Side-chain replacements in a minibinder against ribonuclease P protein

The target was the protein component of ribonuclease P from Flavobacteriaceae, part of the enzyme that trims the 5′ end of precursor tRNA. Its binding site combined helices, strands and loops, with nonpolar side chains bordered by lysines and arginines.

Target sequence: MDQSLGIEQRLKNKILIGKLFSQGSSVSKYPLRLVYLKTEHNPETTIKVAVSVSKRSFKKAVDRNRIKRLIREVYRLNKILFTEQVAGESYAFIFLYTGREMPVFDELQNTLVKLSEKFKQQLNT

Starting binder, 78 residues: NMEDKKRAKLIRDLLAKFFLSKDKKEAKRLRKEIRKAIKEASPEVREELAGFILIFENAAQLSEEKGLTPADVWDELQ

This is the structural model for those sequences.
């Protein structure tokens, strides 16, 4: 039985969420957007992840949950693209699905690769 | 532009308060204040904050539908 990528790495801290809004940064590559914040170092978890899907675009909860699971799976399989950029520092991530149609795995994976390149560029500026 | 920086900071601070709120009356007031601040913001500020605004709109809609505070609705967004 597959475990979701985000169970042990999911963002649960509400105080951290508030800081994410006040101090966080963003990069985007349609249909994904990443909101992120560098956090206090935690050697056991470098990146905590949340995923959000628009209720306006996807009114059925089952569809939103399918999209969330797919994005978590794509991230789990490609997280090295992000973890290699942060050099052991800790981050909070929120991935946002901004598309209007149900996503396809290969398209999301290609998008995530491009998003990681934008993340790298923004960190180095 | 200093005006845009002030507007972005205002919106970010209001969003943080909104998501930490455990009081439905406070959350309702903050929601109105946030929407006004976004409406008055330049296109540049709205684009800068697009991700945060999207998270806000998702949470505000869910909070209204479920009768939950924004702090409680966060778990349903994930």
């Amino acid at each position: 039985m597959d475990q979701s990528l985000g169970i042990e790495q999911r963002l649960k801290n509400k105080i951290l969420i508030g800081k994410l809004f006040s101090q966080g940064s963003s990069v985007s590559k349609y249909p994904l957007r990443l909101v992120y914040l560098k956090t206090e170092h935690n050697p056991e978890t470098t990146i905590k992840v949340a995923v959000s899907v628009s209720k306006r675009s996807f009114k059925k909860a089952v569809d939103r949950n399918r999209i969330k699971r797919l994005i978590r799976e794509v991230y789990r399989l490609n997280k090295i693209l992000f973890t290699e950029q942060v050099a052991g520092e800790s981050y909070a991530f929120i991935f946002l699905y901004t598309g209007r149609e149900m996503p396809v795995f290969d398209e999301l994976q290609n998008t995530l690769v491009k998003l990681s390149e934008k993340f790298k560029q923004q960190l180095n500026t | 532009n200093m005006e845009d920086k002030k507007r972005a900071k205002l919106i970010r601070d209001l969003l943080a308060k909104f998501f930490l709120s455990k009081d439905k009356k406070e959350a309702k007031r903050l929601r109105k204040e946030i929407r006004k601040a976004i409406k008055e913001a330049s296109p540049e500020v709205r684009e800068e904050l697009a991700g945060f605004i999207l998270i806000f709109e998702n949470a505000a809609q869910l909070s209204e539908e479920k009768g939950l505070t924004p702090a409680d609705v966060w778990d349903e967004l994930q």

At the start, binder helix 1 lay against the target helix bearing G18 and F21. Helix 3 also met target F21 and crossed the strand residues V35, I94 and L96, while helix 4 reached target K14, I17 and K68.

All structures and binding outcomes here were predicted by computer, and none came from an assay. Each variant was made from, and compared with, the best design up to that point, called the parent. Replacements were carried forward only where stated.

1. L20Q, in helix 1, left predicted binding about unchanged. The leucine had only grazed target K14, I15 and G18. Glutamine rested against K14 and G18 and hydrogen-bonded to the K14 backbone. A new hydrogen bond replaces bonds to water, which may be why this one brought no net benefit.

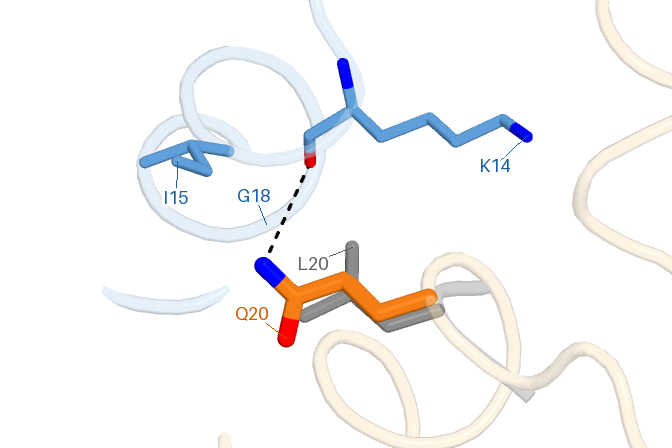
Binder L20Q near target K14, I15 and G18, with the old side chain gray, the new one orange and target residues blue. Only one of the repeated predictions is pictured each time, with dashes for its possible hydrogen bonds; some don't hold up in repeat predictions, and the text doesn't count them.

2. G51D, in helix 3, was predicted to bind more weakly. Glycine had lain just within reach of target R33, V35 and L96. Aspartate formed a hydrogen bond to target S26 and a salt bridge to R33, but binder E47 lost its own bridge to R33, and binder L54 left target L96. Exchanging one bridge for another probably did not repay the cost of partly burying a charge.

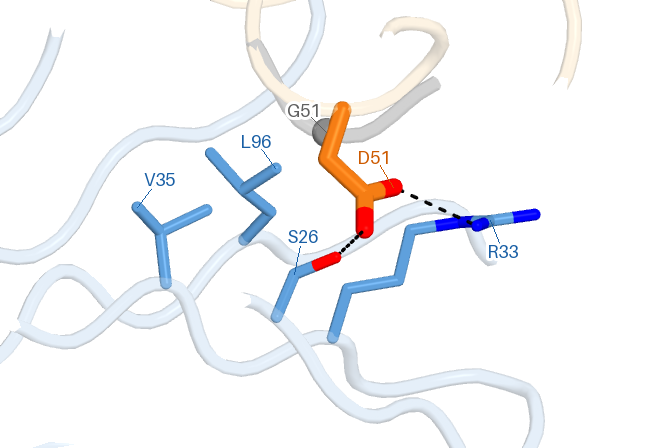
Binder G51D with target S26, R33, V35 and L96.

3. With A16H in helix 1 and G51M and F52W in helix 3, the modelled interface deteriorated sharply. In the parent, A16 had touched target G18, G51 had skimmed the strands, and F52 had nestled among target L20, F21, G24 and V35. The variant could not be placed reliably on the target. All three residues grew, so crowding was plausible, but none could be blamed individually.

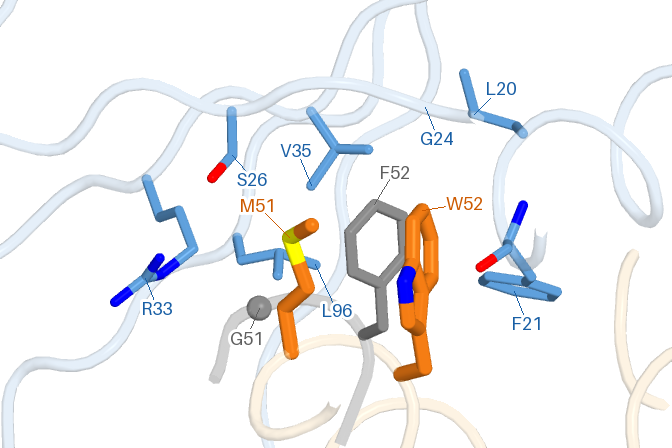
Binder F52W and G51M with target residues including F21, R33, V35 and L96.

4. L15M, G51P and L77I, in helices 1, 3 and 4 respectively, improved predicted binding and together made the new parent. Methionine retained leucine's contact with target F21, and isoleucine retained the backbone hydrogen bond to target K68. Proline settled against target R33 and V35, which glycine had hardly reached, although binder E47 lost its salt bridge to R33. A compact, rigid ring may have suited this spot, but its contribution was not separated from the others.

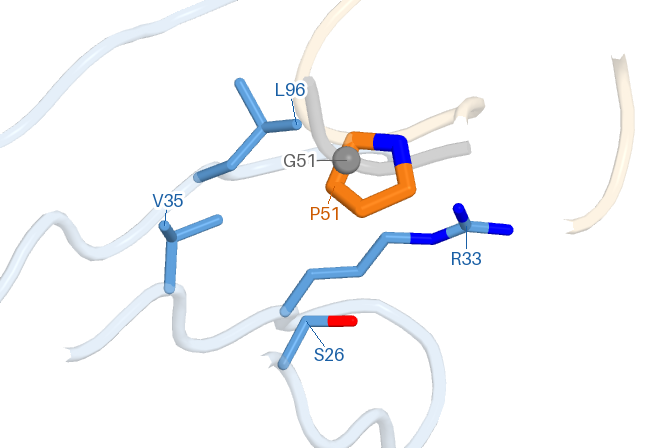
Binder G51P with target S26, R33, V35 and L96.

5. F52V, F56I and E65V, all in helix 3, were together about level with the parent by the score. V52 kept target F21 and V35 but lost G24, I56 made firmer contact with target F21, and V65 touched target K55 without the former salt bridge. Nearby, binder I55 gained target V35 while binder M15 lost F21. Gains and losses may have cancelled; in this combination, at least, position 52 did not need an aromatic ring.

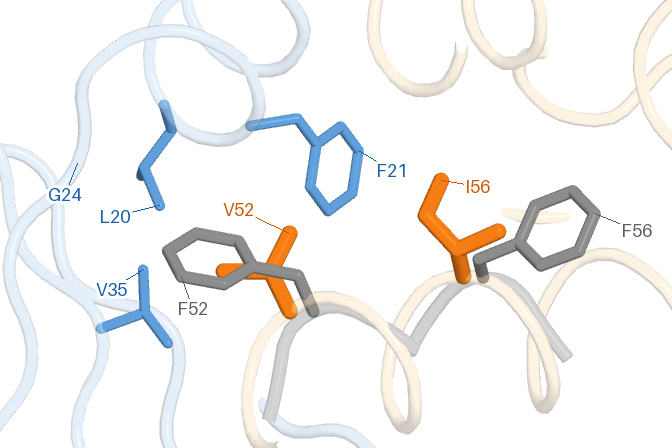
Binder F52V and F56I with target L20, F21, G24 and V35.

6. F56W, in helix 3, was predicted to bind more tightly and was carried forward. Both rings made only glancing contact with target F21. Binder N58 lost contact with target S54, and binder D75 lost a salt bridge to target K12, so the contacts did not explain the gain. Tryptophan may instead have improved the binder's internal packing.

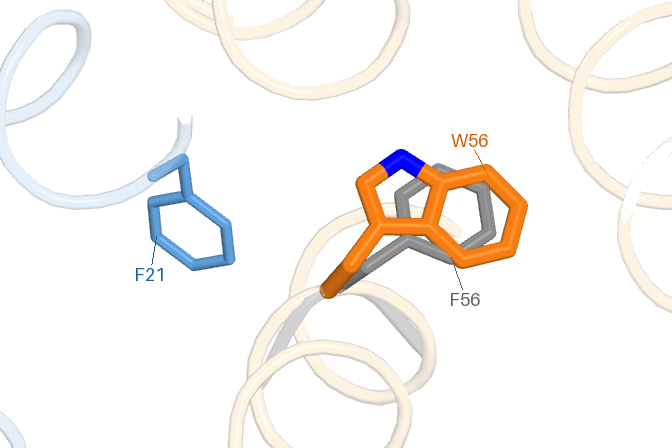
Binder F56W beside target F21.

7. L54M, in helix 3, reduced predicted binding. Leucine had rested on target L96, and the longer methionine also reached target S52, V53 and S54, while binder R12 lost contact with target Q23. The wider reach did not help, possibly because holding a flexible chain against a partly polar surface returned too little.

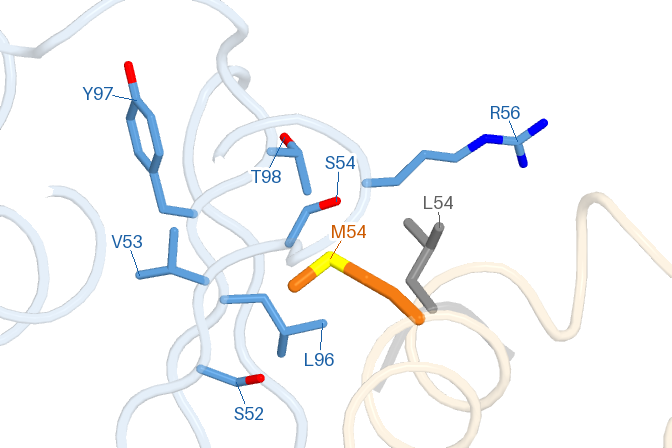
Binder L54M with target residues including S52, V53, S54 and L96.

8. After E65Q, in helix 3, predicted binding was essentially unchanged. Glutamate had formed a salt bridge with target K55, whereas the neutral glutamine only brushed that lysine. The bridge apparently contributed little, as is common for ion pairs that water can reach.

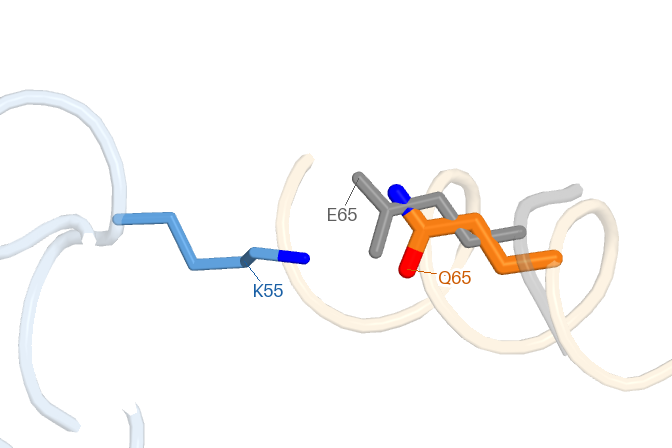
Binder E65Q beside target K55.

9. With P70G, in helix 4, the modelled interface improved, and this variant became the parent. Neither proline nor glycine made lasting contact with the target. Elsewhere, binder D75 gained a salt bridge to target K14, and binder N58 lost some packing against target K55. The effect was presumably indirect: glycine permits backbone angles that proline forbids and may have let helix 4 settle differently.

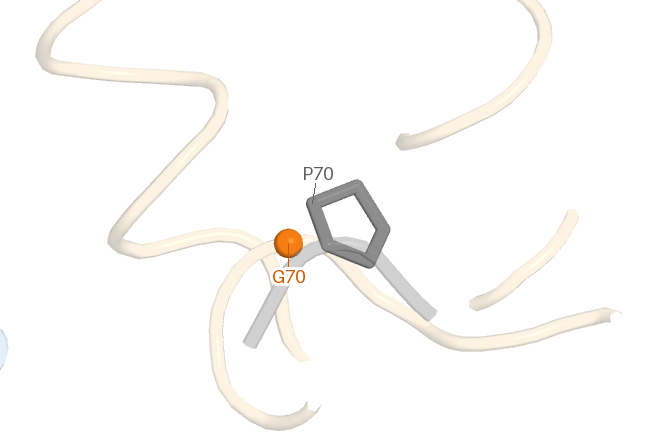
Binder P70G, with no target residue near enough to be drawn.

10. E65Q, made this time on the parent carrying G70, again left predicted binding about the same. The salt bridge to target K55 gave way to a faint contact, and binder N58 regained its packing against that lysine. The repeat supported the inference that position 65 did not require a charge.

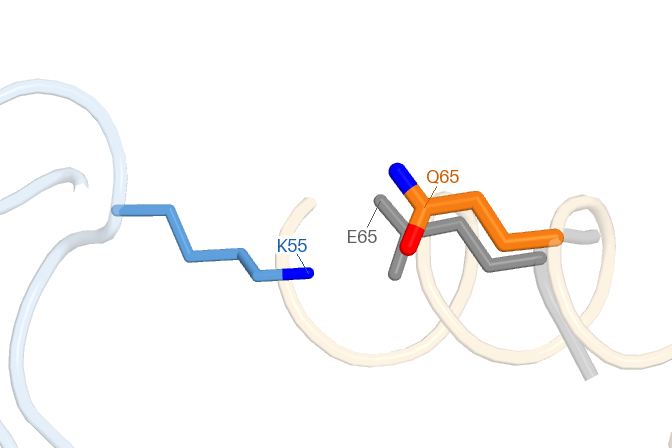
Binder E65Q and the neighboring target K55.

11. F52E and I55R in helix 3, combined with W74F in helix 4, were far inferior by the score. Between them, F52 and I55 had covered target F21, V35, I94 and L96. W74 had lain against target K14, I17, A50 and I94 and hydrogen-bonded to the backbone of target L11. No trustworthy bound arrangement emerged for the variant. Charges on a nonpolar patch and the loss of the indole NH were both plausible causes, which this variant could not distinguish.

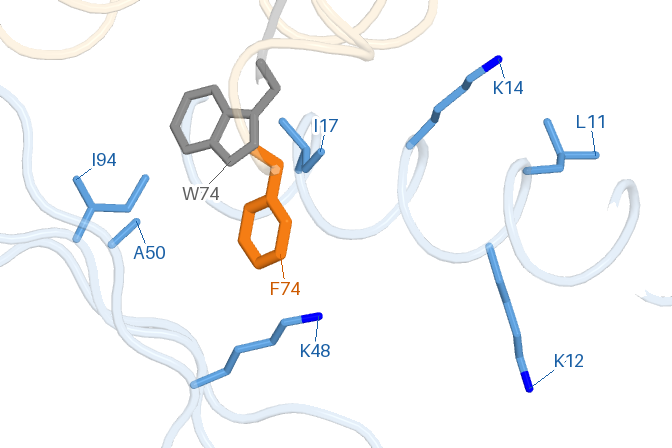
Binder W74F with target residues including L11, K14, I17, A50 and I94.

12. P51M, in helix 3, was predicted to bind more weakly. Methionine kept proline's contacts with target R33 and V35 and added L34 and L96. However, binder F52 lost target G24, binder I55 lost target I94, and binder R12 lost target Q23. The longer side chain seemed to gain its contacts by displacing its neighbors.

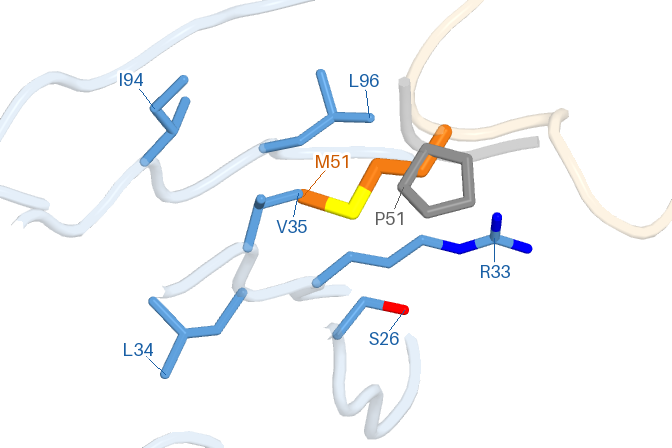
Binder P51M with target residues including R33, L34, V35 and L96.

13. R12V, in helix 1, greatly reduced predicted binding. Arginine had stretched along target F21, S22 and Q23 and hydrogen-bonded to the backbone of F21 and G24. Valine scarcely reached F21. Backbone carbonyls at the end of a helix are good partners for a guanidinium group, and the loss probably reflected valine's lack of both length and side-chain donors.

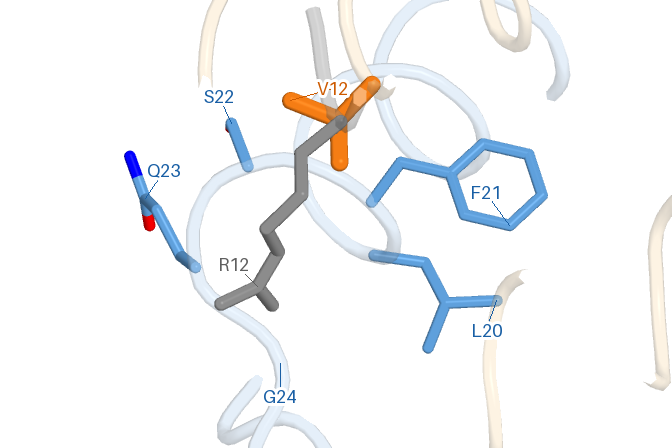
Binder R12V with target L20, F21, S22, Q23 and G24.

14. I55W, in helix 3, made the modelled interface deteriorate severely. Tryptophan kept isoleucine's contacts with target F21, S52, I94 and L96 and added A50 and V51, so the contacts alone did not account for the outcome. Most likely isoleucine already filled the available space, and the indole fitted only with strain.

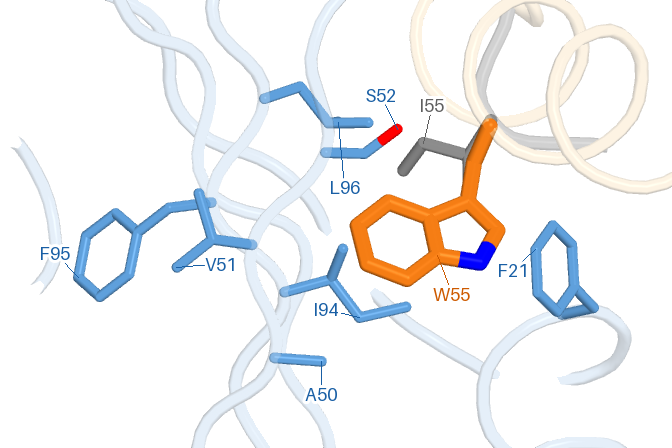
Binder I55W with target residues including F21, A50, S52, I94 and L96.

15. N58G, in helix 3, made no clear difference to predicted binding. Asparagine had hydrogen-bonded to target S52 and the backbone of target V53 and K55, whereas glycine merely skimmed K55. Binder L54 and E57 now engaged target R56, the latter through a salt bridge, and the backbone of binder Q78 bonded to target R72. These contacts may have compensated.

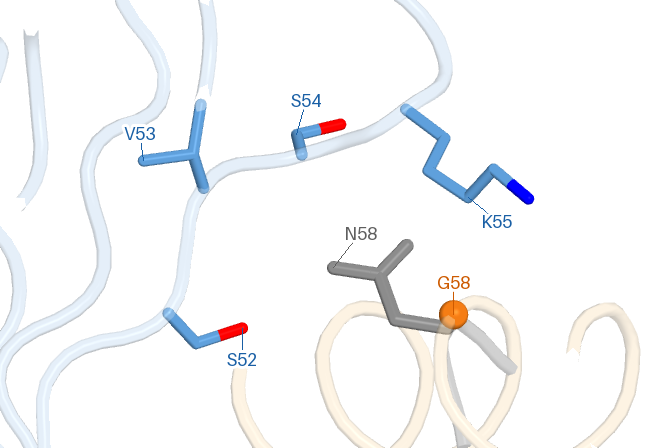
Binder N58G with target S52, V53, S54 and K55.

16. A16L, in helix 1, was predicted to bind much more weakly. Alanine had sat against target G18. Leucine also reached target S22, while binder R12 gained a bond to the S22 backbone but lost its packing against target F21, and binder L20 lost target K14. A glycine lets another helix approach closely, so the bulkier leucine probably wedged the two helices out of position.

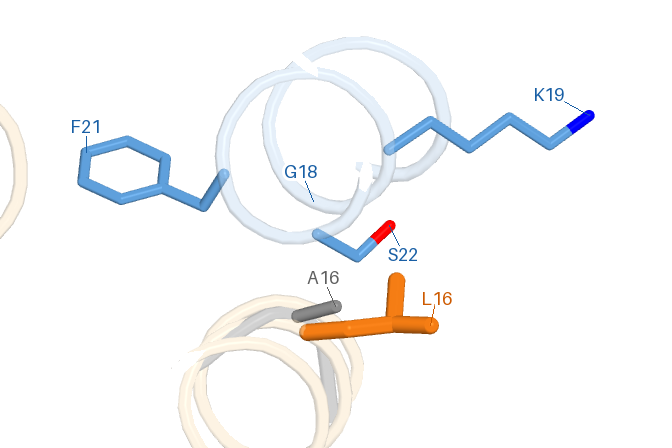
Binder A16L with target G18, K19, F21 and S22.

17. L54M, now on the parent carrying G70, was roughly equal by the score. Methionine kept leucine's contact with target L96 and added T98, rather than the stretch from S52 to S54 reached in variant 7. This different placement may have been less costly, but methionine was an improvement in neither parent.

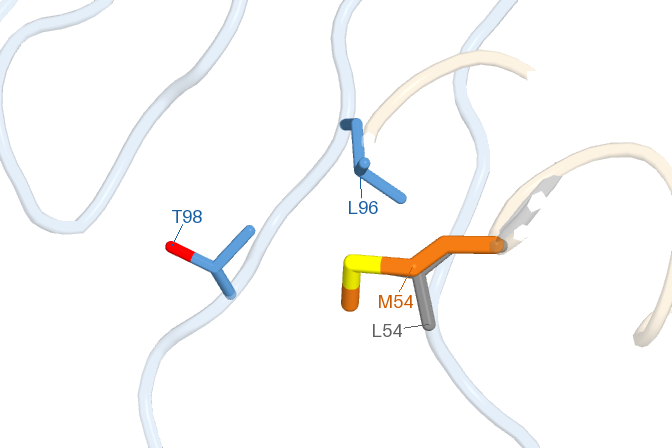
Binder L54M with target L96 and T98.

18. With W74Y, in helix 4, predicted binding was reduced. Tyrosine stayed against target K14 and I17 and added N13, but it lost A50, I94 and the hydrogen bond to the L11 backbone. Binder I77 also lost its backbone bond to target K68. The smaller ring apparently could not span the distance from the loop to the strands as the indole had.

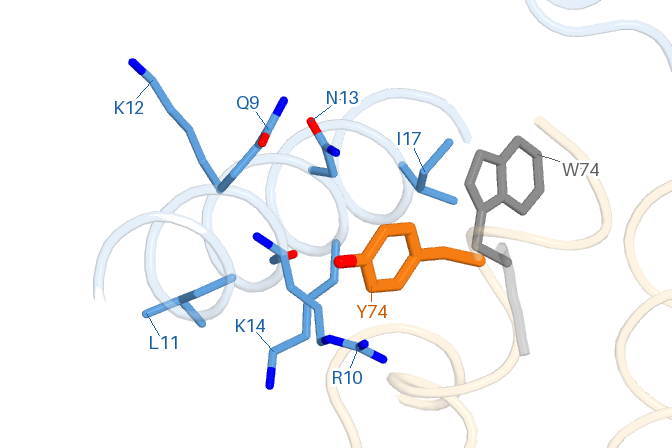
Binder W74Y with target residues including L11, N13, K14 and I17.

The best design overall was variant 9, which carried L15M, G51P, F56W, P70G and L77I. It was far superior to the starting binder by the score, and its interface was predicted with confidence.

Final sequence: NMEDKKRAKLIRDLMAKFFLSKDKKEAKRLRKEIRKAIKEASPEVREELAPFILIWENAAQLSEEKGLTGADVWDEIQ

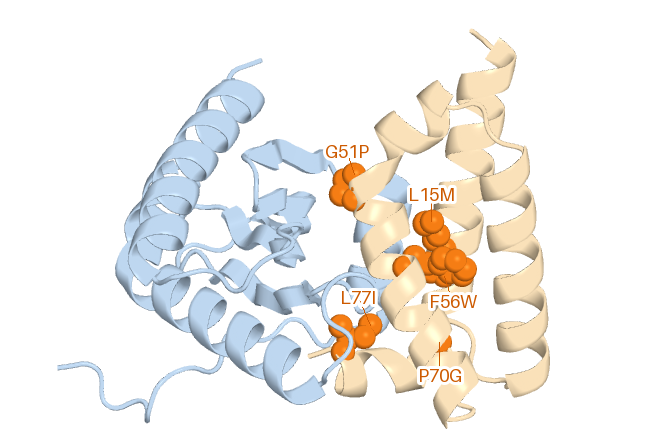
The whole final complex, with the target pale blue, the binder pale orange and the side chains that differ from the start as orange spheres.

The predictions favored a binder that covered target F21, V35, I94 and L96 with closely fitting nonpolar side chains, here M15, F19, F52, L54 and I55. The clearest preferences on the binder were arginine at 12 to reach the target backbone, a small residue at 16 opposite target G18, a side chain of isoleucine's size at 55, and tryptophan at 74 for both packing and a hydrogen bond. Compact proline was preferred to methionine at 51, and tryptophan at 56 and glycine at 70 helped with little or no direct contact. The polar contacts of binder N58 and E65 could each be spared. The predictions argued against added bulk at 16 or 55, a long or acidic side chain at 51 and, on the weaker evidence of a combined variant, charges at 52 and 55.